# A nanobody against a putative fimbrial usher

The site on this putative fimbrial usher from Klebsiella pneumoniae mixes hydrophobic side chains with glutamates, a lysine and glycine-rich stretches of accessible backbone. A binder has to cover the greasy parts without stranding polar groups. The structures and binding changes described here are computational predictions, not observations.

Target: MSNFWGAVHPTRGAIVRAEYKTAIGHRVLMTLTRPGGKPVPFGAMASLLKSEENASIVGDGGEVLLSGLPQKGTLQVKWGNGQGQETTCRADYIAHKSAGASGLWNATSVCQ

Starting nanobody: EVQLVESGGGLVQAGGSLRLSCVASGITSKRWAFAWYRQPPGNERDWVATILREAARYADSVKGRFTVSRDNAKNTLYLQMNSLEPEDTATYYCWDFSRTIWGQGTLVTVSS

Folding the sequences together gives this model.
Amino acid sequence: MSNFWGAVHPTRGAIVRAEYKTAIGHRVLMTLTRPGGKPVPFGAMASLLKSEENASIVGDGGEVLLSGLPQKGTLQVKWGNGQGQETTCRADYIAHKSAGASGLWNATSVCQ
Amino acid sequence: EVQLVESGGGLVQAGGSLRLSCVASGITSKRWAFAWYRQPPGNERDWVATILREAARYADSVKGRFTVSRDNAKNTLYLQMNSLEPEDTATYYCWDFSRTIWGQGTLVTVSS
Repeated sequence: MSNFWGAVHPTRGAIVRAEYKTAIGHRVLMTLTRPGGKPVPFGAMASLLKSEENASIVGDGGEVLLSGLPQKGTLQVKWGNGQGQETTCRADYIAHKSAGASGLWNATSVCQ
Repeated sequence: EVQLVESGGGLVQAGGSLRLSCVASGITSKRWAFAWYRQPPGNERDWVATILREAARYADSVKGRFTVSRDNAKNTLYLQMNSLEPEDTATYYCWDFSRTIWGQGTLVTVSS
């Protein structure tokens, strides 16, 4: 029973769960656009479709940094429009490893 | 059942300060993301700031002058407005992203 972090067998419950959680969490710099090419509005909230736990606030140019994301998935994005109503869209993404930054992944997606 | 109530608006001279409050009722465990919007007379609502947990983003027009914060024990969202300009004149609304609800608004008038 000497196997812990880094060399553990998959059957060691707590250690296996911790490794699994670490392996599925990516830092993804997402660039989100709307149909027609305009960026998702600055200040919108982006999250995984079924979990706000990984939510972040959209910045300039539709860029948003999200942590703990799977390599591919679906985002839900929400903001208030000029008439005081909610606008939402969904974006499917596939993240790719950044060439220059350690641990950063990138994706570009259309939110519709 | 769930309500947002804004307060703290009023008449202030340019260069002055005001602090707006938004008191939220209902279930607090799902109140992670809020925003301030403002509606200048005769115009559509414009985004001012978003707060998500401990992180915040601001519209360029208010950055450095406005600060959004929250007091979870009181279920209250704040907007501290400094160095006010006549262009900041608007009805200010708070927004709950999780419940997609607005408050009634509080009027801020900045005189030159």

Numbering is sequential along each chain and follows no antibody scheme. The nanobody's framework lies against the target's Phe42, Gly43 and the segment from Gly80 to Gly84. CDR2 follows the strand through target Ile57, while CDR3 meets target Met45, Lys78 and Glu86. Each candidate is compared with the working design, the best so far, and all swaps are in the binder.

## 1. A55Q and A56I

Both CDR2 alanines only graze the target's Ile57. Together, the swaps appear in the model to favor binding, and this becomes the working design. Gln55 lies along the target's Ser56 and Ile57, hydrogen bonding to the serine and the Ile57 backbone. Binder Arg31 also gains a salt bridge to target Glu53. Ile56 remains peripheral, so the glutamine is the likelier contributor, though it is not tested alone.

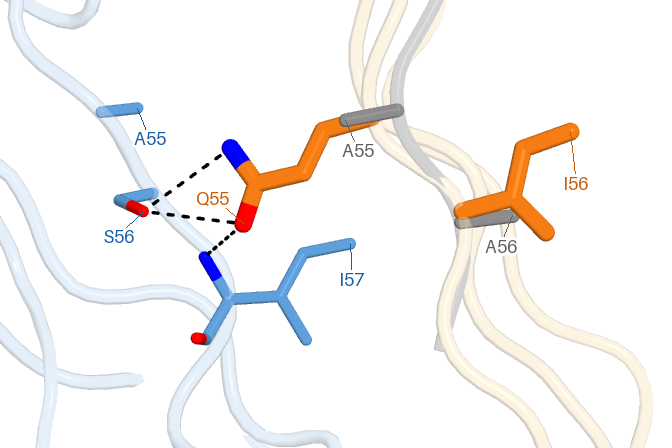
A55Q and A56I beside target Ala55, Ser56 and Ile57, with old side chains gray, new ones orange and target residues blue. Throughout, dashed lines are the polar contacts of just the one model drawn; the discussion ignores those that don't recur across predictions.

## 2. I51P and R53Y

In CDR2, Ile51 has no lasting target contact, while Arg53 hydrogen bonds to the backbone of the target's Glu52, Glu53 and Ala55. The model says the pair greatly weakens the interface, and it finds no reliable binding arrangement. Proline may distort the strand leading into the loop, and tyrosine lacks the charge that suits this acidic patch.

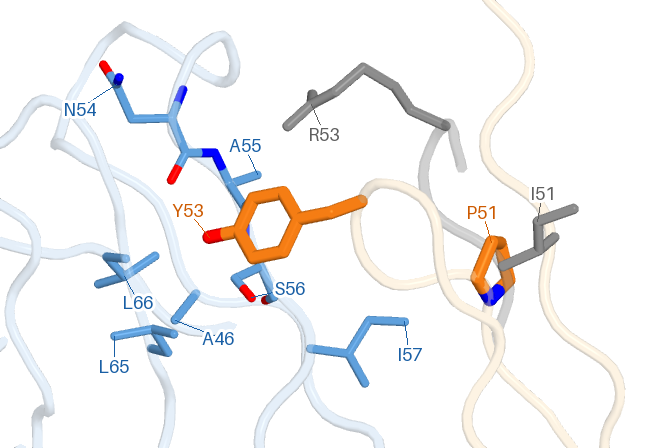
I51P and R53Y overlaid on the earlier pose, near target Ala55, Ser56 and Ile57.

## 3. Q55W and R57K

Gln55 bonds to the target's Ser56 and Ile57. Binder Arg57 rests against target Phe42, Ile57 and Gly59 and also bonds to the Ile57 backbone. With both swaps, the target is predicted to find a much looser partner. Trp55 only brushes target Ile57, and Lys57 stays against Phe42 and Ile57 without the backbone bond. Losing polar contacts along this strand is a plausible cause.

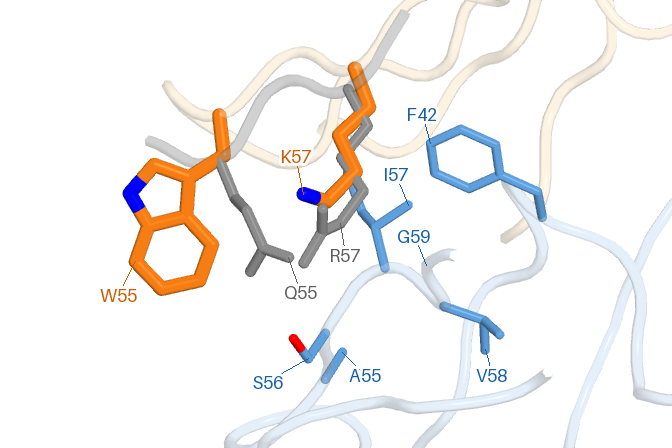
Q55W and R57K with target Phe42 and the strand from Ala55 to Gly59.

## 4. Y58L

Tyr58 of CDR2 scarcely reaches the target's Phe42. Introduced into the working design, Y58L leaves predicted binding about the same and is not kept. Leucine is equally remote, which probably explains the tolerance. Binder Arg31 loses its contacts with target Glu52 and Glu53 at no evident cost.

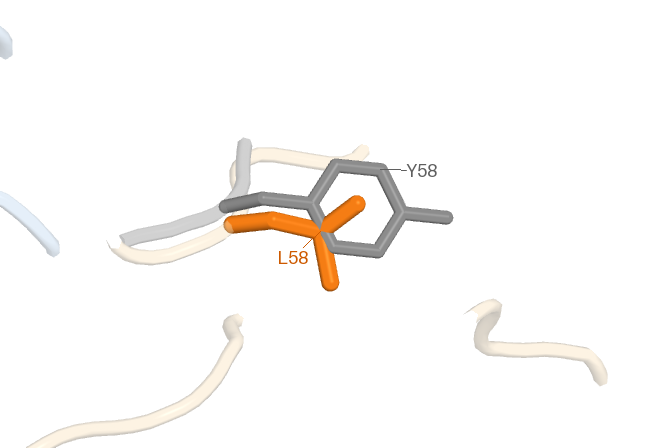
Y58L, with no target residue close enough to be drawn.

## 5. R31P and L52Q

Arg31 in CDR1 touches the target's Glu52 and forms a salt bridge with Glu53. Leu52 in CDR2 covers target Met45, Ala55, Ser56 and Ile57. The predicted direction for binding is sharply downward, with no trustworthy placement of the nanobody. Proline could reshape CDR1, or glutamine's amide could sit poorly on a mostly hydrophobic patch.

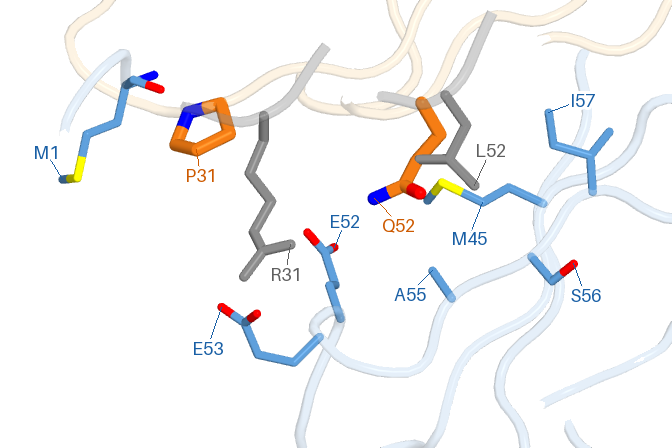
R31P and L52Q near target Met45, Glu52, Glu53, Ala55 and Ile57.

## 6. I56V

Binder Ile56 makes glancing contact with the target's Ile57. Taken on its own, I56V appears binding-neutral in the model, and isoleucine stays. Valine makes the same marginal contact, so the extra carbon seems to matter little. Arg31's salt bridge to target Glu53 again disappears without a clear penalty.

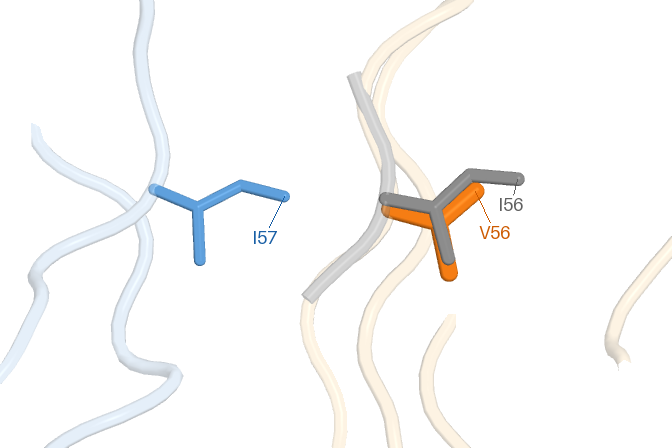
I56V beside target Ile57.

## 7. S98W

Ser98 in CDR3 just reaches the target's Glu52. The model says S98W strengthens the interface, and it joins the working design. The indole spreads across target Met45, Glu52 and Ala55, probably burying surface that serine leaves open. That seems to outweigh the loss of binder Thr100's hydrogen bond to target Glu86.

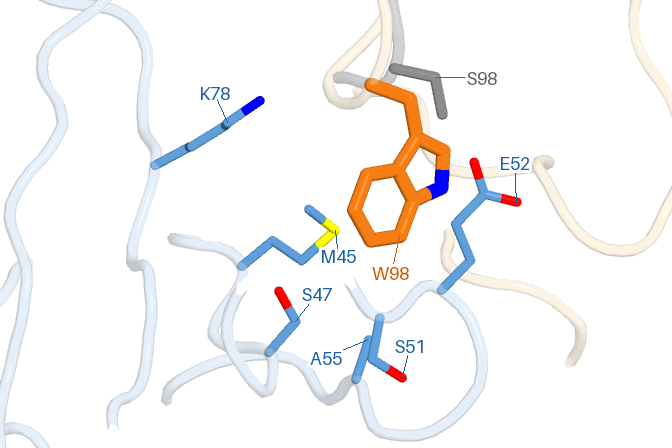
S98W among target Met45, Ser47, Glu52, Ala55 and Lys78.

## 8. L52F and R57H

Leu52 covers the target's Met45 and Ala55 through Ile57, while binder Arg57 leans on target Phe42 and Ile57. Given these swaps, the target is expected to find a looser partner. Both new residues keep the same neighbors, so the contacts explain little. Binder Arg53 loses its bond to the target's Glu52 backbone, and the bulkier Phe52 may crowd the loop.

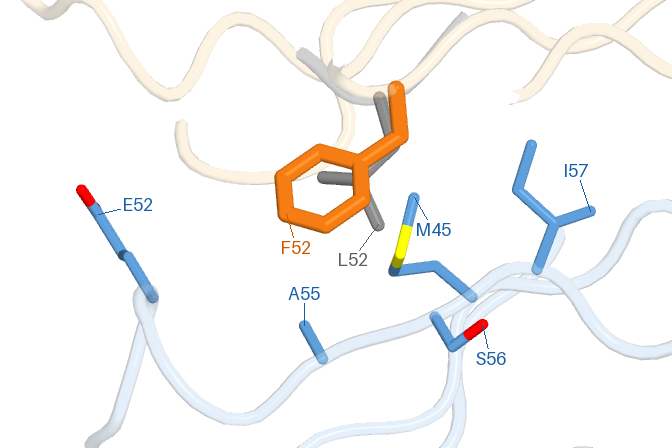
L52F against target Met45, Ala55, Ser56 and Ile57.

## 9. R53H and W98S

Arg53 bonds to the target's Glu52 backbone and pairs with Glu53, and Trp98 covers target Met45, Glu52 and Ala55. In the working design, these swaps impair predicted binding. His53 has no steady partner, and Ser98 only skims target Glu52 and Lys78, although binder Thr100 regains its bond to target Glu86. Undoing the tryptophan's gain could account for the decline, leaving histidine's share uncertain.

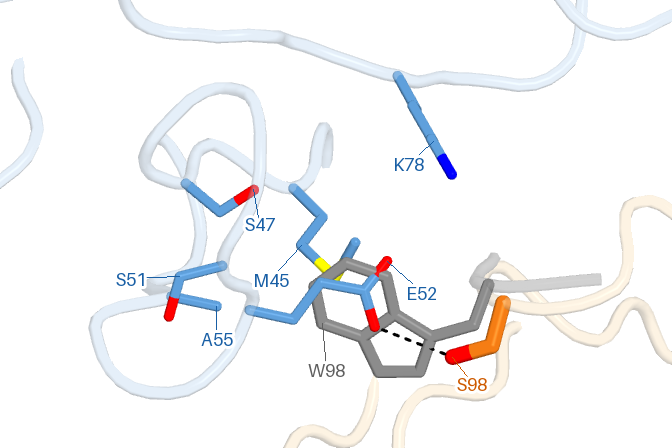
W98S among target Met45, Glu52, Ala55 and Lys78.

## 10. I56D and W95T

Ile56 sits at the rim by the target's Ile57, whereas Trp95 in CDR3 lies across target Lys78, Trp79, Gly80 and Glu86. Predicted binding heads steeply downward, and the model cannot settle on a complex. Threonine is too small to replace the indole over this strand, making it the likelier culprit, though the new charge at 56 may contribute.

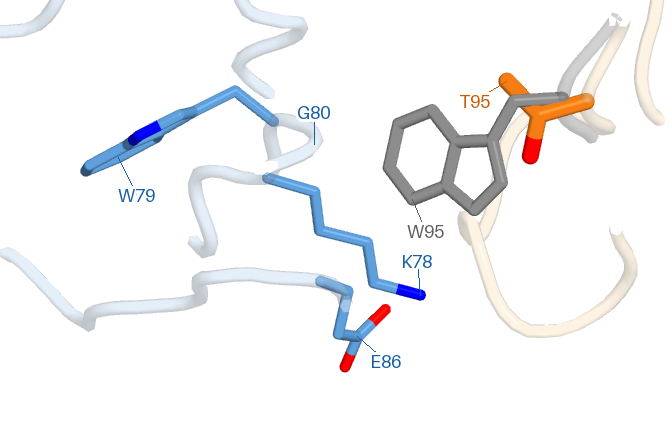
W95T overlaid on the earlier pose, with target Lys78, Trp79, Gly80 and Glu86.

## 11. W98L and T100K

In CDR3, Trp98 spans the target's Met45, Glu52 and Ala55, and Thr100 touches target Lys78 and Glu86. Taken together, the swaps appear to strongly disfavor binding in the model. Lys100 gains a salt bridge to target Glu86, but Leu98 retains only Glu52, and framework Glu44 loses target Gly82 and Gln83. An exposed ion pair is probably poor compensation for the lost coverage.

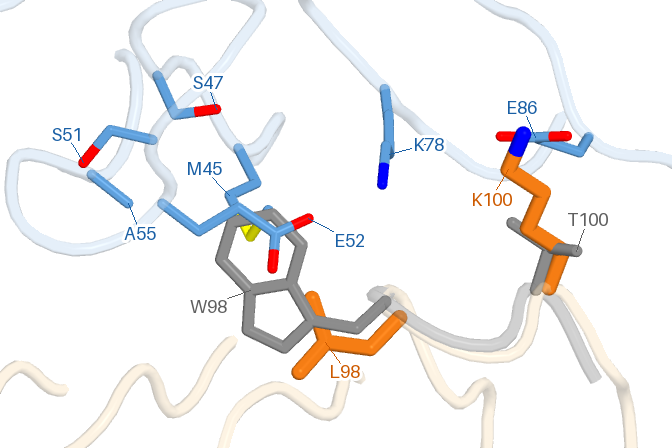
W98L and T100K with target Met45, Glu52, Ala55, Lys78 and Glu86.

## 12. R57M and W98K

Binder Arg57 rests on the target's Phe42 and Ile57, and Trp98 on target Met45, Glu52 and Ala55. The model says this pair markedly weakens the interface. Met57 extends its reach to target Val58 and Gly59, while Lys98 forms a salt bridge with target Glu52 but leaves Met45 and Ala55. Losing the indole may again matter more than gaining an ion pair, though methionine cannot be cleared.

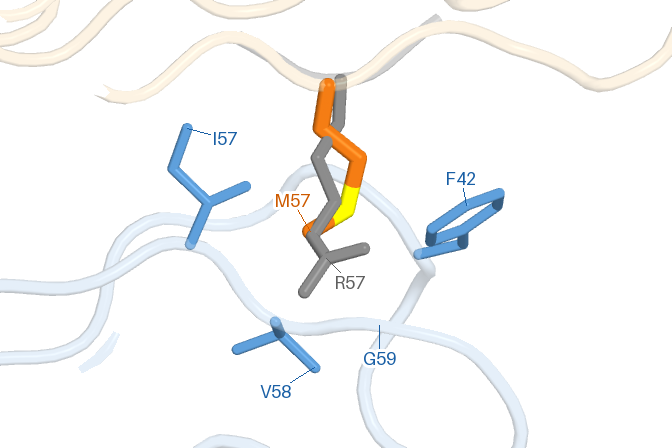
R57M beside target Phe42, Ile57, Val58 and Gly59.

## 13. A33Y and R53S

Ala33 in CDR1 hardly contacts the target's Met45, while Arg53 engages target Glu52 and Glu53. The target is predicted to find an essentially unchanged partner, and neither swap is kept. Ser53 loses steady contact, but Tyr33 covers target Met45 and Ala55 and bonds to the Glu52 backbone. Binder Trp98 meanwhile comes off Met45, so tyrosine may largely be taking over existing roles.

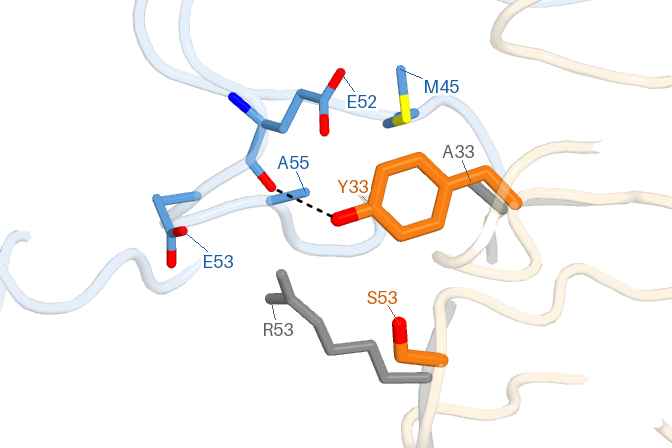
A33Y and R53S with target Met45, Glu52, Glu53 and Ala55.

## 14. L52T

Leu52 sits over the target's Met45, Ala55, Ser56 and Ile57. Placed in the working design, L52T does not appreciably alter predicted binding, so leucine stays. Threonine still touches target Ala55 and Ile57 and adds a bond to the Ala55 backbone. Binder Thr50 and Trp95 pick up target Met45, perhaps compensating for the smaller side chain.

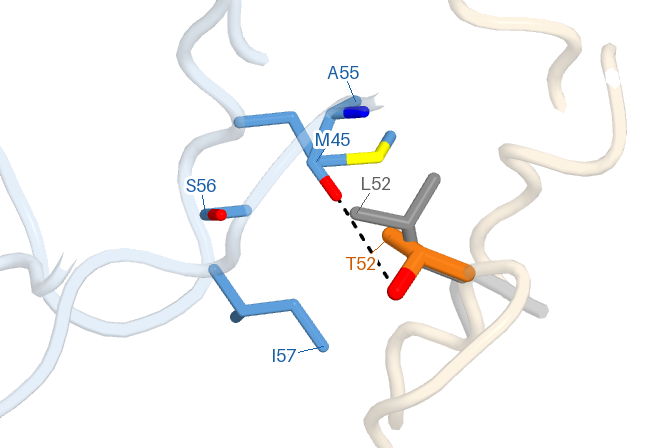
L52T against target Met45, Ala55, Ser56 and Ile57.

## 15. L52V and T100D

Leu52 covers the patch around the target's Met45 and Ile57, and Thr100 touches target Lys78 and Glu86. The predicted direction is upward, and both swaps enter the working design. Val52 keeps target Met45, Ala55 and Ile57 with less bulk, which may fit better. Yet Asp100 brings a like charge close to target Glu86, and binder Arg53 and Gln55 lose bonds to the target backbone. The contacts do not readily explain the gain, and neither swap can be credited alone.

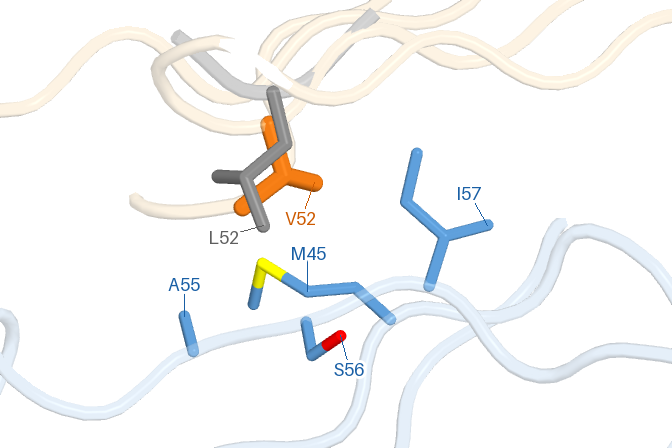
L52V against target Met45, Ala55, Ser56 and Ile57.

## 16. R53K and F97D

Arg53 pairs with the target's Glu53. Phe97 in CDR3 lies against target Met45 and Lys78, and its backbone bonds to that lysine. Jointly, the swaps appear highly unfavorable in the model, which yields no dependable complex. Since Lys53 preserves the charge, the likelier problem is Asp97 replacing a hydrophobic ring with a carboxylate next to methionine.

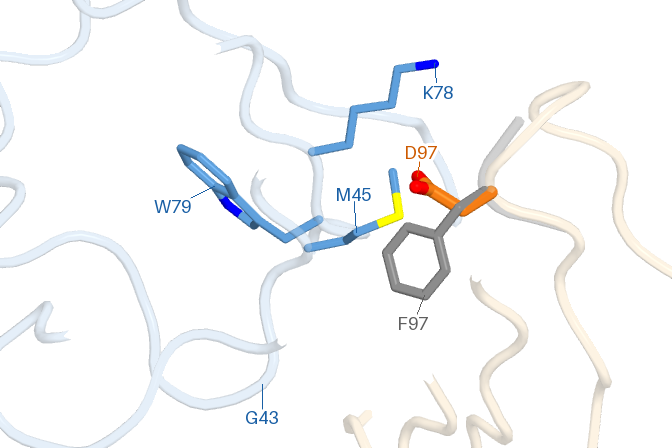
F97D overlaid on the earlier pose, with target Gly43, Met45, Lys78 and Trp79.

## 17. Y58F and F97Y

Tyr58 grazes the target's Phe42, and Phe97 contacts target Met45 and Lys78. The model says the pair weakens the interface. Phe58 stays peripheral, while Tyr97 adds hydrogen bonds to target Ser47 and the Gln76 backbone. However, binder Trp95 loses target Gly80, Trp98 loses Met45, and Arg57 loses its bond to the Ile57 backbone. Given the earlier tolerance at 58, the new hydroxyl probably unsettles the surrounding fit.

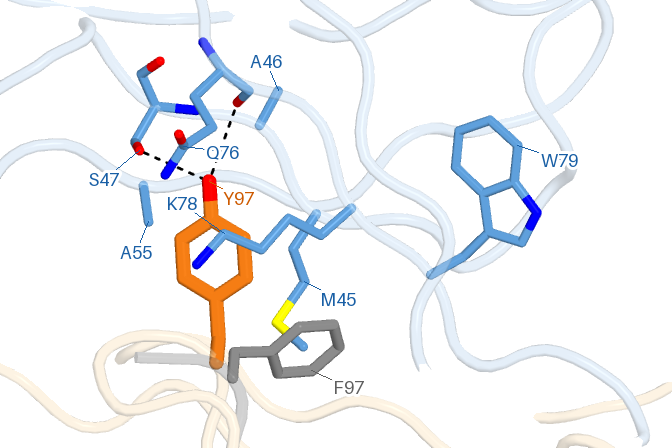
F97Y among target Met45, Ser47, Gln76 and Lys78.

## 18. Q55W and F97L

Gln55 lies along the target's Ser56 and Ile57, bonding to the serine, while Phe97 meets target Met45 and Lys78. The target is expected to find a far looser partner, and no credible docking emerges. Tryptophan cannot reproduce glutamine's amide, and leucine offers less surface than phenylalanine. Either loss could be responsible.

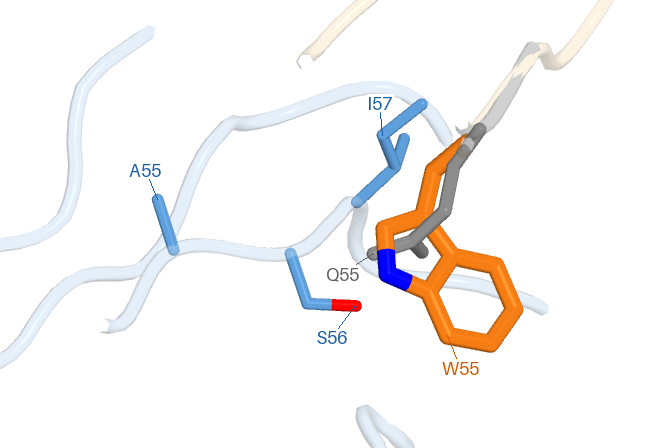
Q55W overlaid on the earlier pose, beside target Ala55, Ser56 and Ile57.

## The resulting design

Candidate 15 is the best overall, carrying L52V, A55Q, A56I, S98W and T100D. Its predicted binding is far better than the starting nanobody's, and the model is confident in its interface.

Final sequence: EVQLVESGGGLVQAGGSLRLSCVASGITSKRWAFAWYRQPPGNERDWVATIVREQIRYADSVKGRFTVSRDNAKNTLYLQMNSLEPEDTATYYCWDFWRDIWGQGTLVTVSS

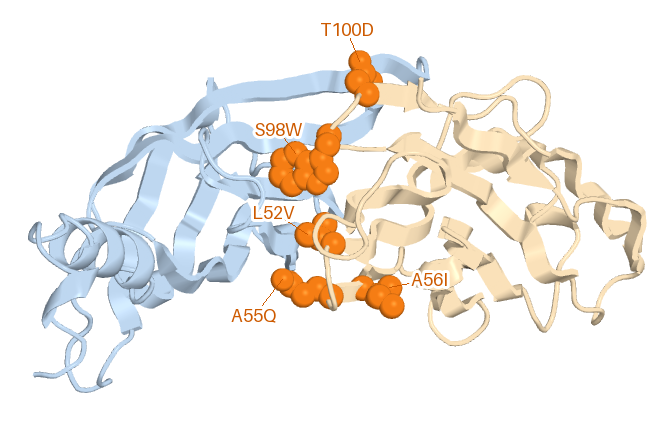
The final complex, with the target pale blue, the binder pale orange and side chains that differ from the start as orange spheres.

## What this target wants

The predictions favor an aromatic CDR3: Trp95 over the target's Lys78 to Gly80, Phe97 against target Met45 and Lys78, and Trp98 across target Met45, Ser47, Glu52 and Ala55. Only Trp98 has a gain isolated by a single swap, but every candidate replacing one of these rings fares worse.

In CDR2, they favor a modest side chain at 52, such as valine, leucine or threonine, with Gln55 bonding to target Ser56 and Arg57 lying over target Phe42 and Ile57. Binder positions 56 and 58 tolerate the single swaps tried. Arg53 complements target Glu53 but can go when Tyr33 is added. Framework Tyr37, Arg45 and Trp102 bond to the target's backbone at Gly80, Gly82 and Gly84, and binder Trp47 and Thr50 meet target Gly43, though none of these is varied.

The predictions argue against trading aromatic coverage for salt bridges, adding bulk at 52 or 55, and placing proline at 31 or 51. These cautions come from paired swaps, so individual blame remains uncertain.